# Antibody substitutions against a Prevotellaceae dual OB-containing domain protein

The target is a dual OB-containing domain protein from Prevotellaceae.

Target sequence: MNTILIVSRTQMSHGVCVGGIVEETNEFIRLHTDTGGNLPTEAPYQIGDRWHMLVEPAWNARPKPHVEDRQTTAVQHLENVGMQGVANFIRQHCSITEGCITQLFNHTLQFSGPHFLTGSVGKDHVPDHSVAFWVADKDLMKHDNSFQGKPGVYYLYGSYRIKYVGFQTPLDCIPQGTVLRMSLANWWKKGDSDEERCYLQLSGWYV

Starting antibody Fv, each chain numbered sequentially: VH: QVQLVQSGAEVKKPGASVKVSCKAFGYTFTSYDIHWVRQAPGQGLEWVGWIIISSDYTNYAQKFQGRVTMTRDTSISTAYMELSRLRSDDTAVYYCARGRRHLPYLDIWGQGTMVTVSS VL: DIQMTQSPSSVSASVGDRVTIACRASESIPNLLNWYQQRPGKAPQLLIYAASRLHSGVPSRFSGSGSGTDFTLTINSLQPEDFATYYCQQSKKLRWTFGGGTKLEIK

The two are predicted to dock like this:
Amino acid sequence: MNTILIVSRTQMSHGVCVGGIVEETNEFIRLHTDTGGNLPTEAPYQIGDRWHMLVEPAWNARPKPHVEDRQTTAVQHLENVGMQGVANFIRQHCSITEGCITQLFNHTLQFSGPHFLTGSVGKDHVPDHSVAFWVADKDLMKHDNSFQGKPGVYYLYGSYRIKYVGFQTPLDCIPQGTVLRMSLANWWKKGDSDEERCYLQLSGWYV
Amino acid sequence: QVQLVQSGAEVKKPGASVKVSCKAFGYTFTSYDIHWVRQAPGQGLEWVGWIIISSDYTNYAQKFQGRVTMTRDTSISTAYMELSRLRSDDTAVYYCARGRRHLPYLDIWGQGTMVTVSS
Amino acid sequence: DIQMTQSPSSVSASVGDRVTIACRASESIPNLLNWYQQRPGKAPQLLIYAASRLHSGVPSRFSGSGSGTDFTLTINSLQPEDFATYYCQQSKKLRWTFGGGTKLEIK
């Protein structure tokens, strides 16, 4: 029996990805179904929730960097500690990258793009984790120029552009010093001749 | 076909024990949970307890604590509920039901087992 | 424990009628509310989960609504096979608890 603090809820192509911290070990986990998939969109977990859960190894483990999957069974909802409660727990108990975006994921990110730099990880240098907490050295500004045919929310960190994939209402500005949750997307290739990469995403923040 | 099949009716005297079985068909038994729910004649539904099949974790309603034991045998896809020190007010139909993770509800129910406790 | 209160305890209706059954939780249970139908002499069957989602194979004349503490089951165009007892059930906290039931009888 573990106490799981829910810290993320991320939109996926099929269902939702829910992340939690095991309070007894400070380990980040991704909650999976009994068949190893994302949760139904109707799953009851909200950021800040504390749940008693049984935590078991993933039914089908994924390769690096996505090693955080766990099969979980909810036993009981305890309380919700609010966004500040989550931020306080993360600051006190979890590893946080502070400073430049290039430090994330043990300096394994590569950046490219014609106008804004987009971060990703390739096969040559694969980190041992897919989720990181970040305190940036700049504000993140909501990108007002949406792309035609690819709707979505983006943030600018200087000349870097980051896709937002969470359910929190987008802020116009995420202030410097805010605890951010960063994630690596699934291995994906843009075109048939491109190599697969895990793209950097913003999945949430705690204010 | 997904189903739960329970053992037959039991007639017991006060102070005895009863063990009800619940055999699962048509699904991966260790991927789900089993709940036990009883219904006294003419009454509503009462949750007795729960067993998580993969981990053998159990949780019982307080009124049954110390008198009920829930077990499973994964080799034959069967769950069991044993209730001891039976009283006349334990007379009920006992159901097993399959639990779902993450959207918890009871989607498949056994046919029920009538347990009659009389002197 | 979370107490679940159903109303009415019984209702008489005719085939073709619209029937509404209420369920109230003693504390907030977001959408963690299920509805079951129990026909006489039969095991309960899941009708609705997550307050409003129809279980596979359930006719569309059944619907559920509500969140938090107040929930409603509605049956449109009542059929002869709908005469049964209906139970709400919360799945937020162990021990799981059921409402007292609503018996639906034919006029």

Every structure and effect described here is computed, not measured.

## CDR-L1, CDR-L3 and CDR-H3

In trial 1, light-chain L32->F is predicted to weaken binding relative to the parent, the best design so far. The leucine, in CDR-L1, rests against target P44 and W51. The variant has no reliable pose, so a poor fit of the larger ring in this parent is only an inference.

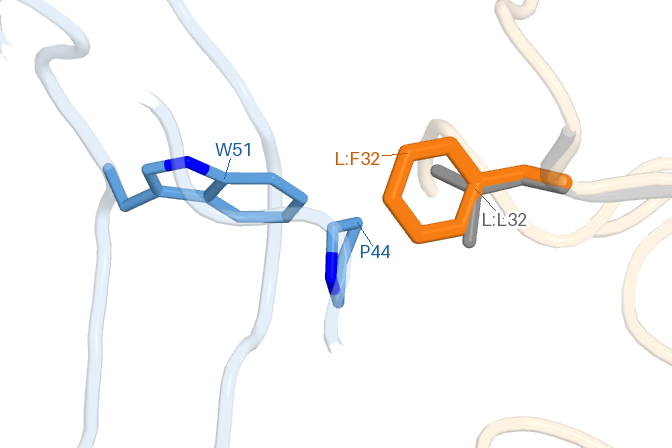
Light-chain L32->F is overlaid on the parent's pose near target P44 and W51, with the old side chain gray, the new one orange and target residues blue. Here and below, any dashes link polar atoms that lie close in one sampled model; a bond that most other predictions lack is treated as absent in the text.

According to the model, light-chain K92->Q in trial 2 likely diminishes binding greatly. The CDR-L3 lysine lies against target H77. Glutamine is shorter and neutral, so lost reach or charge may be responsible, although its own contacts are uncertain.

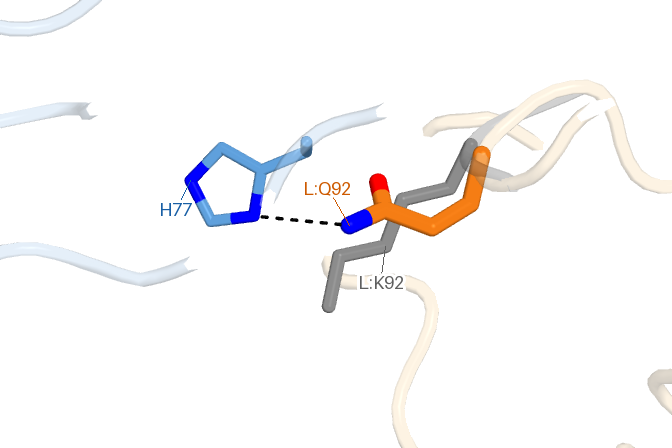
Light-chain K92->Q is shown with target H77.

With heavy-chain H102->Y in trial 3, affinity is expected to be lower. This CDR-H3 histidine sits among target L39, Y45 and T72, hydrogen bonding to Y45 and to the backbones of H32 and T72. The variant cannot be placed with confidence, but a longer phenol would probably struggle to reproduce the imidazole's bonding geometry.

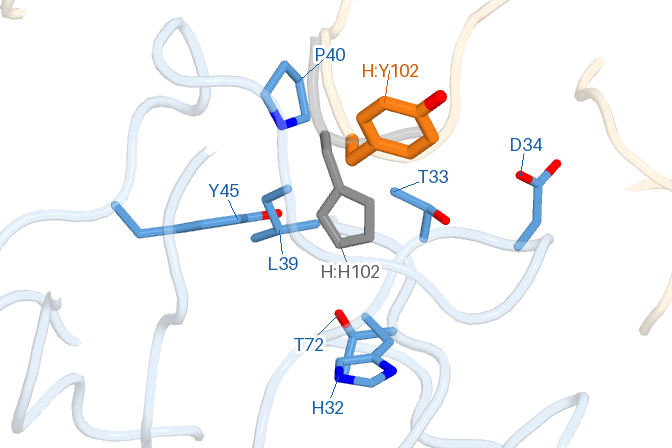
Heavy-chain H102->Y is shown among target residues including H32, L39, Y45 and T72.

In trial 4, light-chain K93->R weakens predicted binding. The CDR-L3 lysine contacts target Q76, while the arginine's position is unresolved. The charge is conserved, and the contacts do not explain the loss.

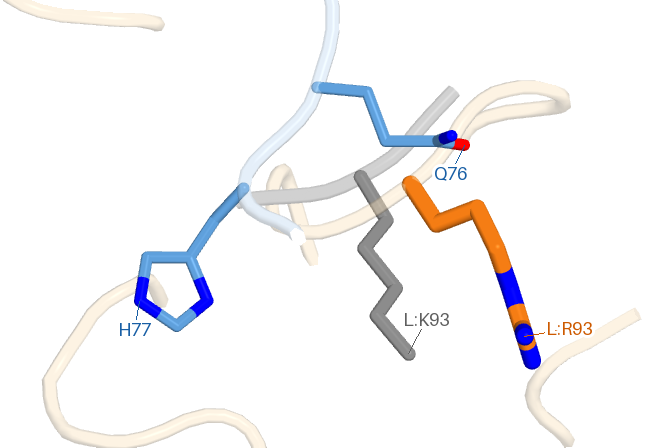
Light-chain K93->R is shown beside target Q76 and H77.

The model indicates that heavy-chain H102->T in trial 5 likely reduces binding sharply. No dependable pose emerges. Threonine is probably too short to bridge target H32, Y45 and T72 as histidine does. Losses with both a larger and a smaller residue suggest a site that selects for histidine's shape and polar groups.

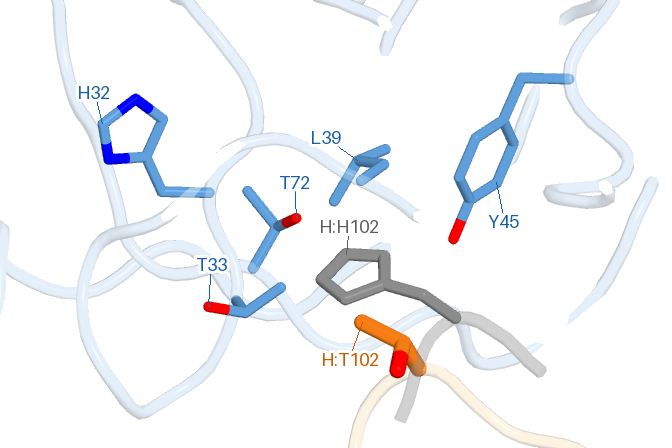
Heavy-chain H102->T is overlaid on the parent's pose near target H32, L39, Y45 and T72.

Once light-chain L32->Y is in the sequence, in trial 6, computed affinity is much lower. Whether tyrosine keeps leucine's contacts with target P44 and W51 is unclear. It fares worse than phenylalanine in the same parent, perhaps because its hydroxyl is costly to bury against these largely nonpolar rings.

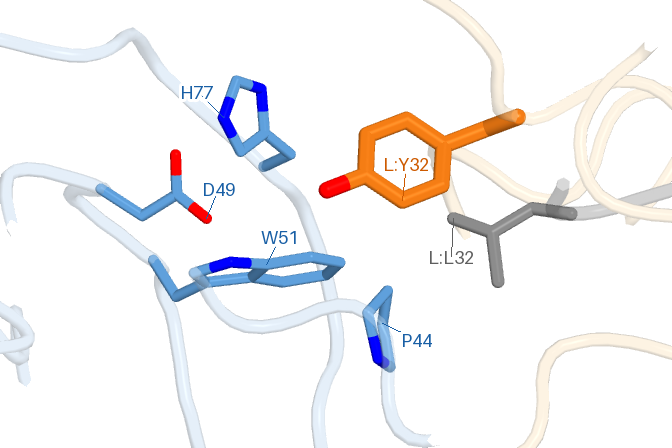
Light-chain L32->Y is shown with target P44, D49, W51 and H77.

In trial 7, heavy-chain R101->I greatly weakens modelled binding. The CDR-H3 arginine forms a salt bridge with target E56 and lies along T73, to which it also hydrogen bonds. The variant's pose is uncertain, but an isoleucine side chain can supply neither polar interaction.

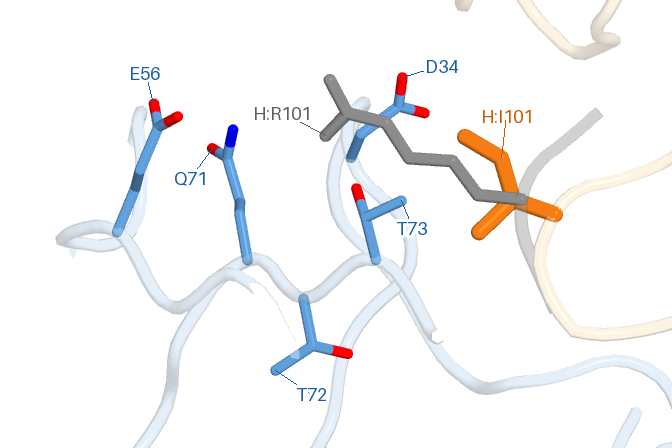
Heavy-chain R101->I is shown with target D34, E56, Q71 and T73.

By the model's account, heavy-chain R101->L in trial 8 likely diminishes binding severely, again without a trustworthy pose. Leucine branches differently from isoleucine and offers no rescue. The common cause is probably the loss of arginine's bonds to target E56 and T73. The starting design remains the parent.

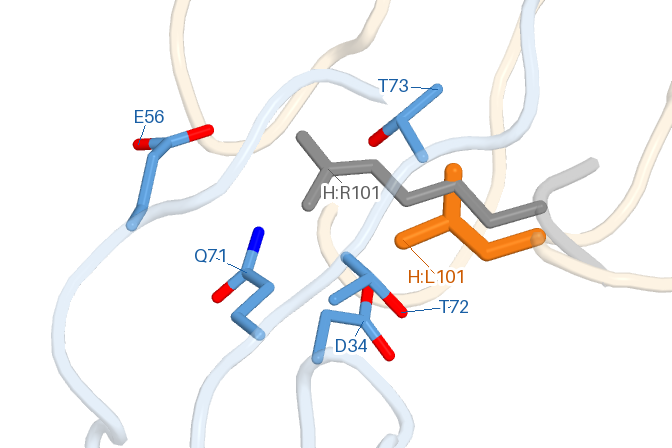
Heavy-chain R101->L is shown with target D34, E56, Q71 and T73.

## The target loop around P44

With light-chain P30->R in trial 9, predicted affinity is higher. The CDR-L1 proline makes no consistent contact with the target. Arginine forms a salt bridge with target D49, hydrogen bonds to Q46 and the P44 backbone, and leans on Q46 and H77. This network plausibly outweighs the accompanying loss of contact between light-chain K93 and target Q76. The variant becomes the parent.

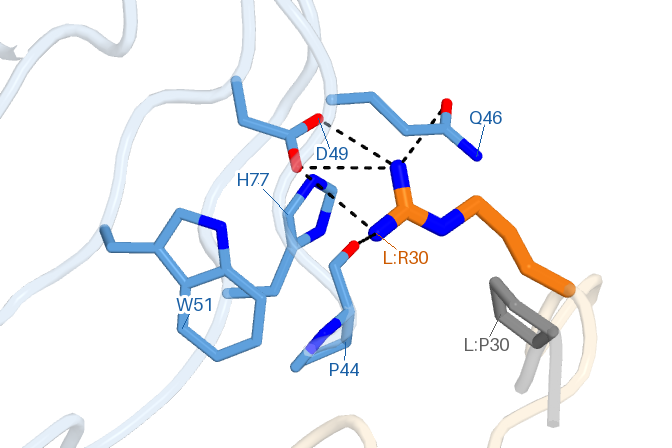
Light-chain P30->R is shown with target P44, Q46, D49 and H77.

In trial 10, heavy-chain L103->Y is predicted to weaken binding. Either side chain at this CDR-H3 position meets target P40 and E42. Elsewhere, light-chain K93 regains target Q76, but light-chain L94 loses its backbone hydrogen bond to that residue, and heavy-chain Y57 loses touch with target M1. The bulkier ring may shift the antibody without adding a useful local contact. Leucine is retained.

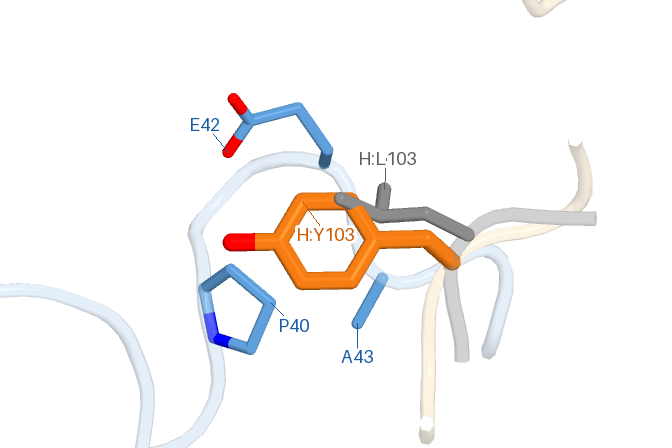
Heavy-chain L103->Y is shown with target P40, E42 and A43.

According to the model, light-chain L32->F in trial 11 likely enhances binding. In this parent, leucine touches only target P44, whereas phenylalanine also reaches W51 and H77, whose flat rings suit an aromatic partner. The same substitution is unfavorable in trial 1, and the two parents differ only at light-chain position 30. Arginine there may hold CDR-L1 where the ring can fit. Both substitutions are carried forward.

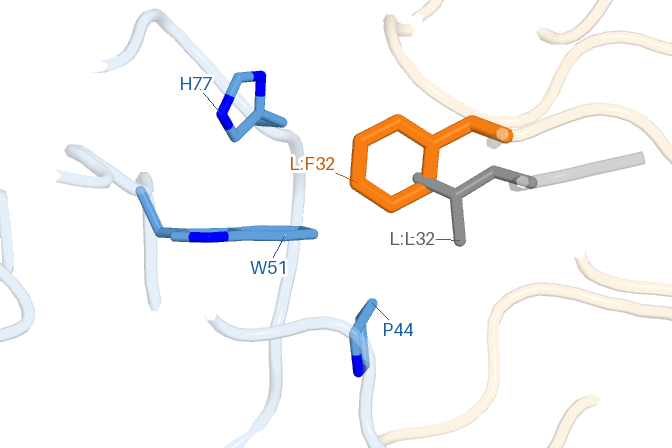
Light-chain L32->F is shown with target P44, W51 and H77.

Once light-chain R30->K is introduced in trial 12, expected affinity is far lower. Arginine links target D49, Q46 and the P44 backbone, while the lysine variant has no well-defined pose. Positive charge alone appears insufficient, probably because lysine's amine cannot span the partners that a broad guanidinium group engages. The parent keeps arginine.

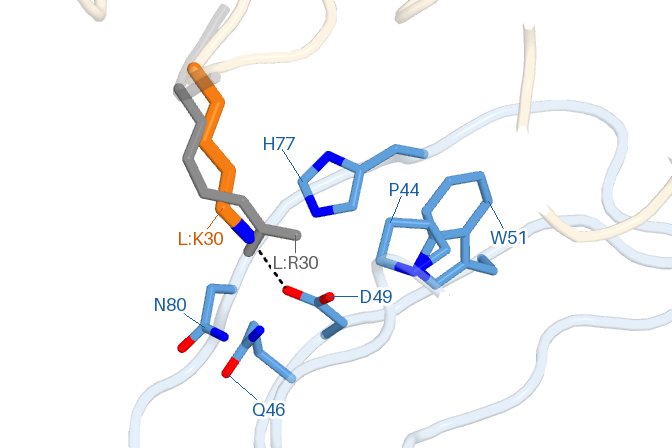
Light-chain R30->K is shown among target residues including P44, Q46 and D49.

## The target strands around L54 and T73 to L78

In trial 13, light-chain K93->E strongly weakens predicted binding. Lysine only grazes target Q76 in this parent, and glutamate rests against it, so the contacts do not account for the result. Charge reversal may be unfavorable near a site with several acidic residues, although the loss with arginine suggests that charge is not the only factor.

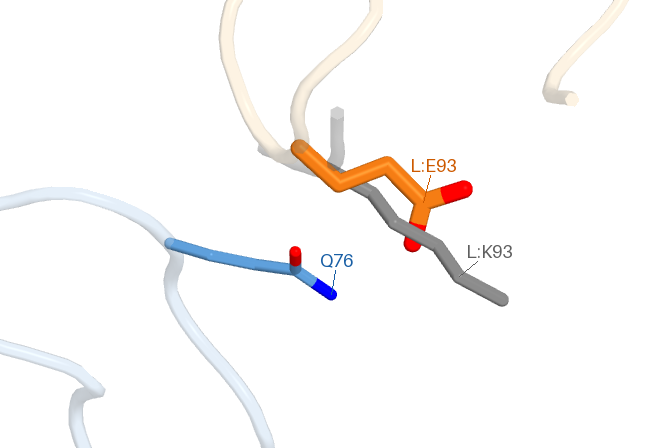
Light-chain K93->E is shown beside target Q76.

The model suggests that heavy-chain Y57->F in trial 14 likely has little or no effect on binding. Both rings at this CDR-H2 position lie against target M1 and L54. The hydroxyl seems dispensable on this hydrophobic patch, and the parent keeps tyrosine.

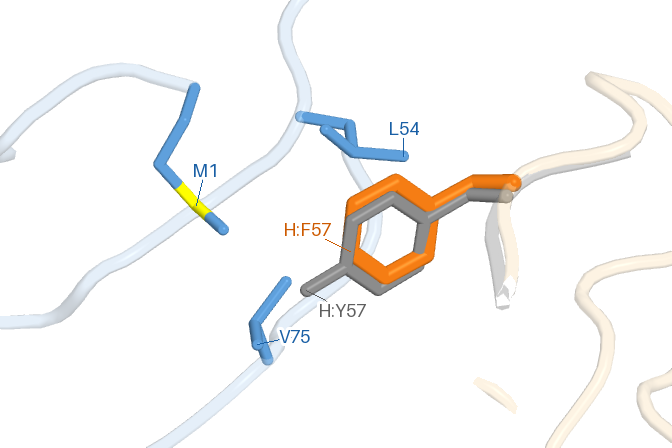
Heavy-chain Y57->F is shown with target M1, L54 and V75.

With heavy-chain D33->L in trial 15, computed affinity is higher. The CDR-H1 aspartate makes only marginal contact with target T73, whereas leucine settles against it. A nonpolar side chain can cover threonine's methyl group and probably avoids the cost of stripping water from a carboxylate. The substitution is carried forward.

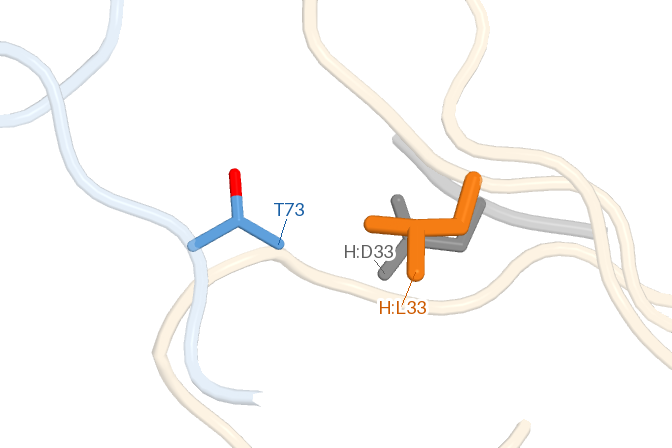
Heavy-chain D33->L is shown beside target T73.

In trial 16, light-chain K92->D weakens modelled binding. In this parent, the lysine lies against target H77, pairs with it backbone to backbone, and hydrogen bonds to the backbones of H77 and L78. Aspartate scarcely reaches H77, and light-chain R30 also loses its hydrogen bonds to target P44 and Q46 and its packing against Q46. Together with the glutamine result, this suggests that the position needs a long, positively charged donor.

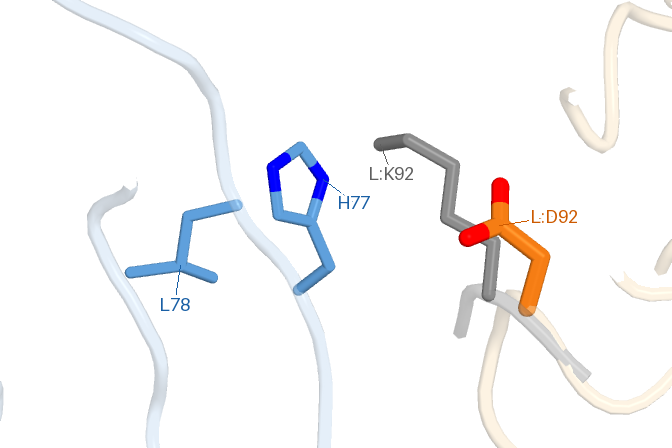
Light-chain K92->D is shown with target H77 and L78.

## The complete interface

The best design comes from trial 15 and combines light-chain P30->R and L32->F with heavy-chain D33->L. It is predicted to bind far better than the starting design, and its interface is modelled with confidence.

Final sequence: VH: QVQLVQSGAEVKKPGASVKVSCKAFGYTFTSYLIHWVRQAPGQGLEWVGWIIISSDYTNYAQKFQGRVTMTRDTSISTAYMELSRLRSDDTAVYYCARGRRHLPYLDIWGQGTMVTVSS VL: DIQMTQSPSSVSASVGDRVTIACRASESIRNFLNWYQQRPGKAPQLLIYAASRLHSGVPSRFSGSGSGTDFTLTINSLQPEDFATYYCQQSKKLRWTFGGGTKLEIK

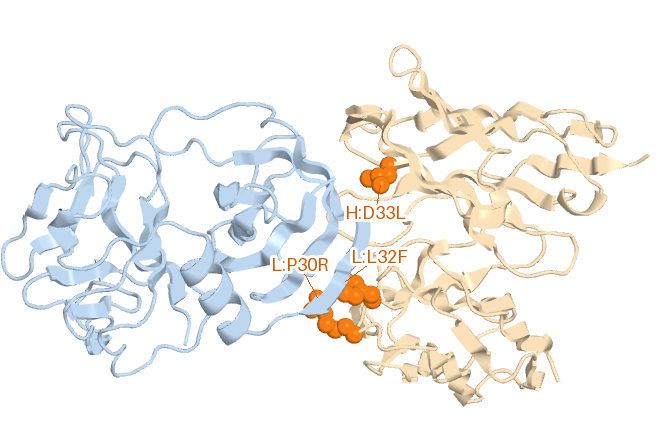
The whole final complex is shown with the target pale blue, the antibody pale orange and side chains that differ from the start as orange spheres.

In the heavy chain, the predictions favor arginine at 101 to engage target E56 and T73, and histidine at 102 for the site around target H32, Y45 and T72. Nonpolar contacts support these polar anchors: leucine at 33 against target T73, leucine at 103 against target P40 and E42, and tyrosine or phenylalanine at 57 against target M1 and L54.

In the light chain, they favor arginine at 30 for target P44, Q46 and D49, lysine at 92 for the target backbone at H77 and L78, and lysine at 93. Phenylalanine at 32 suits target P44, W51 and H77, but is favored only with light-chain R30 present.

The predictions disfavor aliphatic replacements at heavy-chain 101, tyrosine or threonine at 102, and tyrosine at 103. In the light chain, they disfavor acidic residues at 92 and 93, glutamine at 92, and tyrosine at 32, which is tested only in the starting design. Exchanging lysine and arginine at light-chain 30 or 93 also lowers predicted binding, so side-chain geometry appears to matter alongside charge.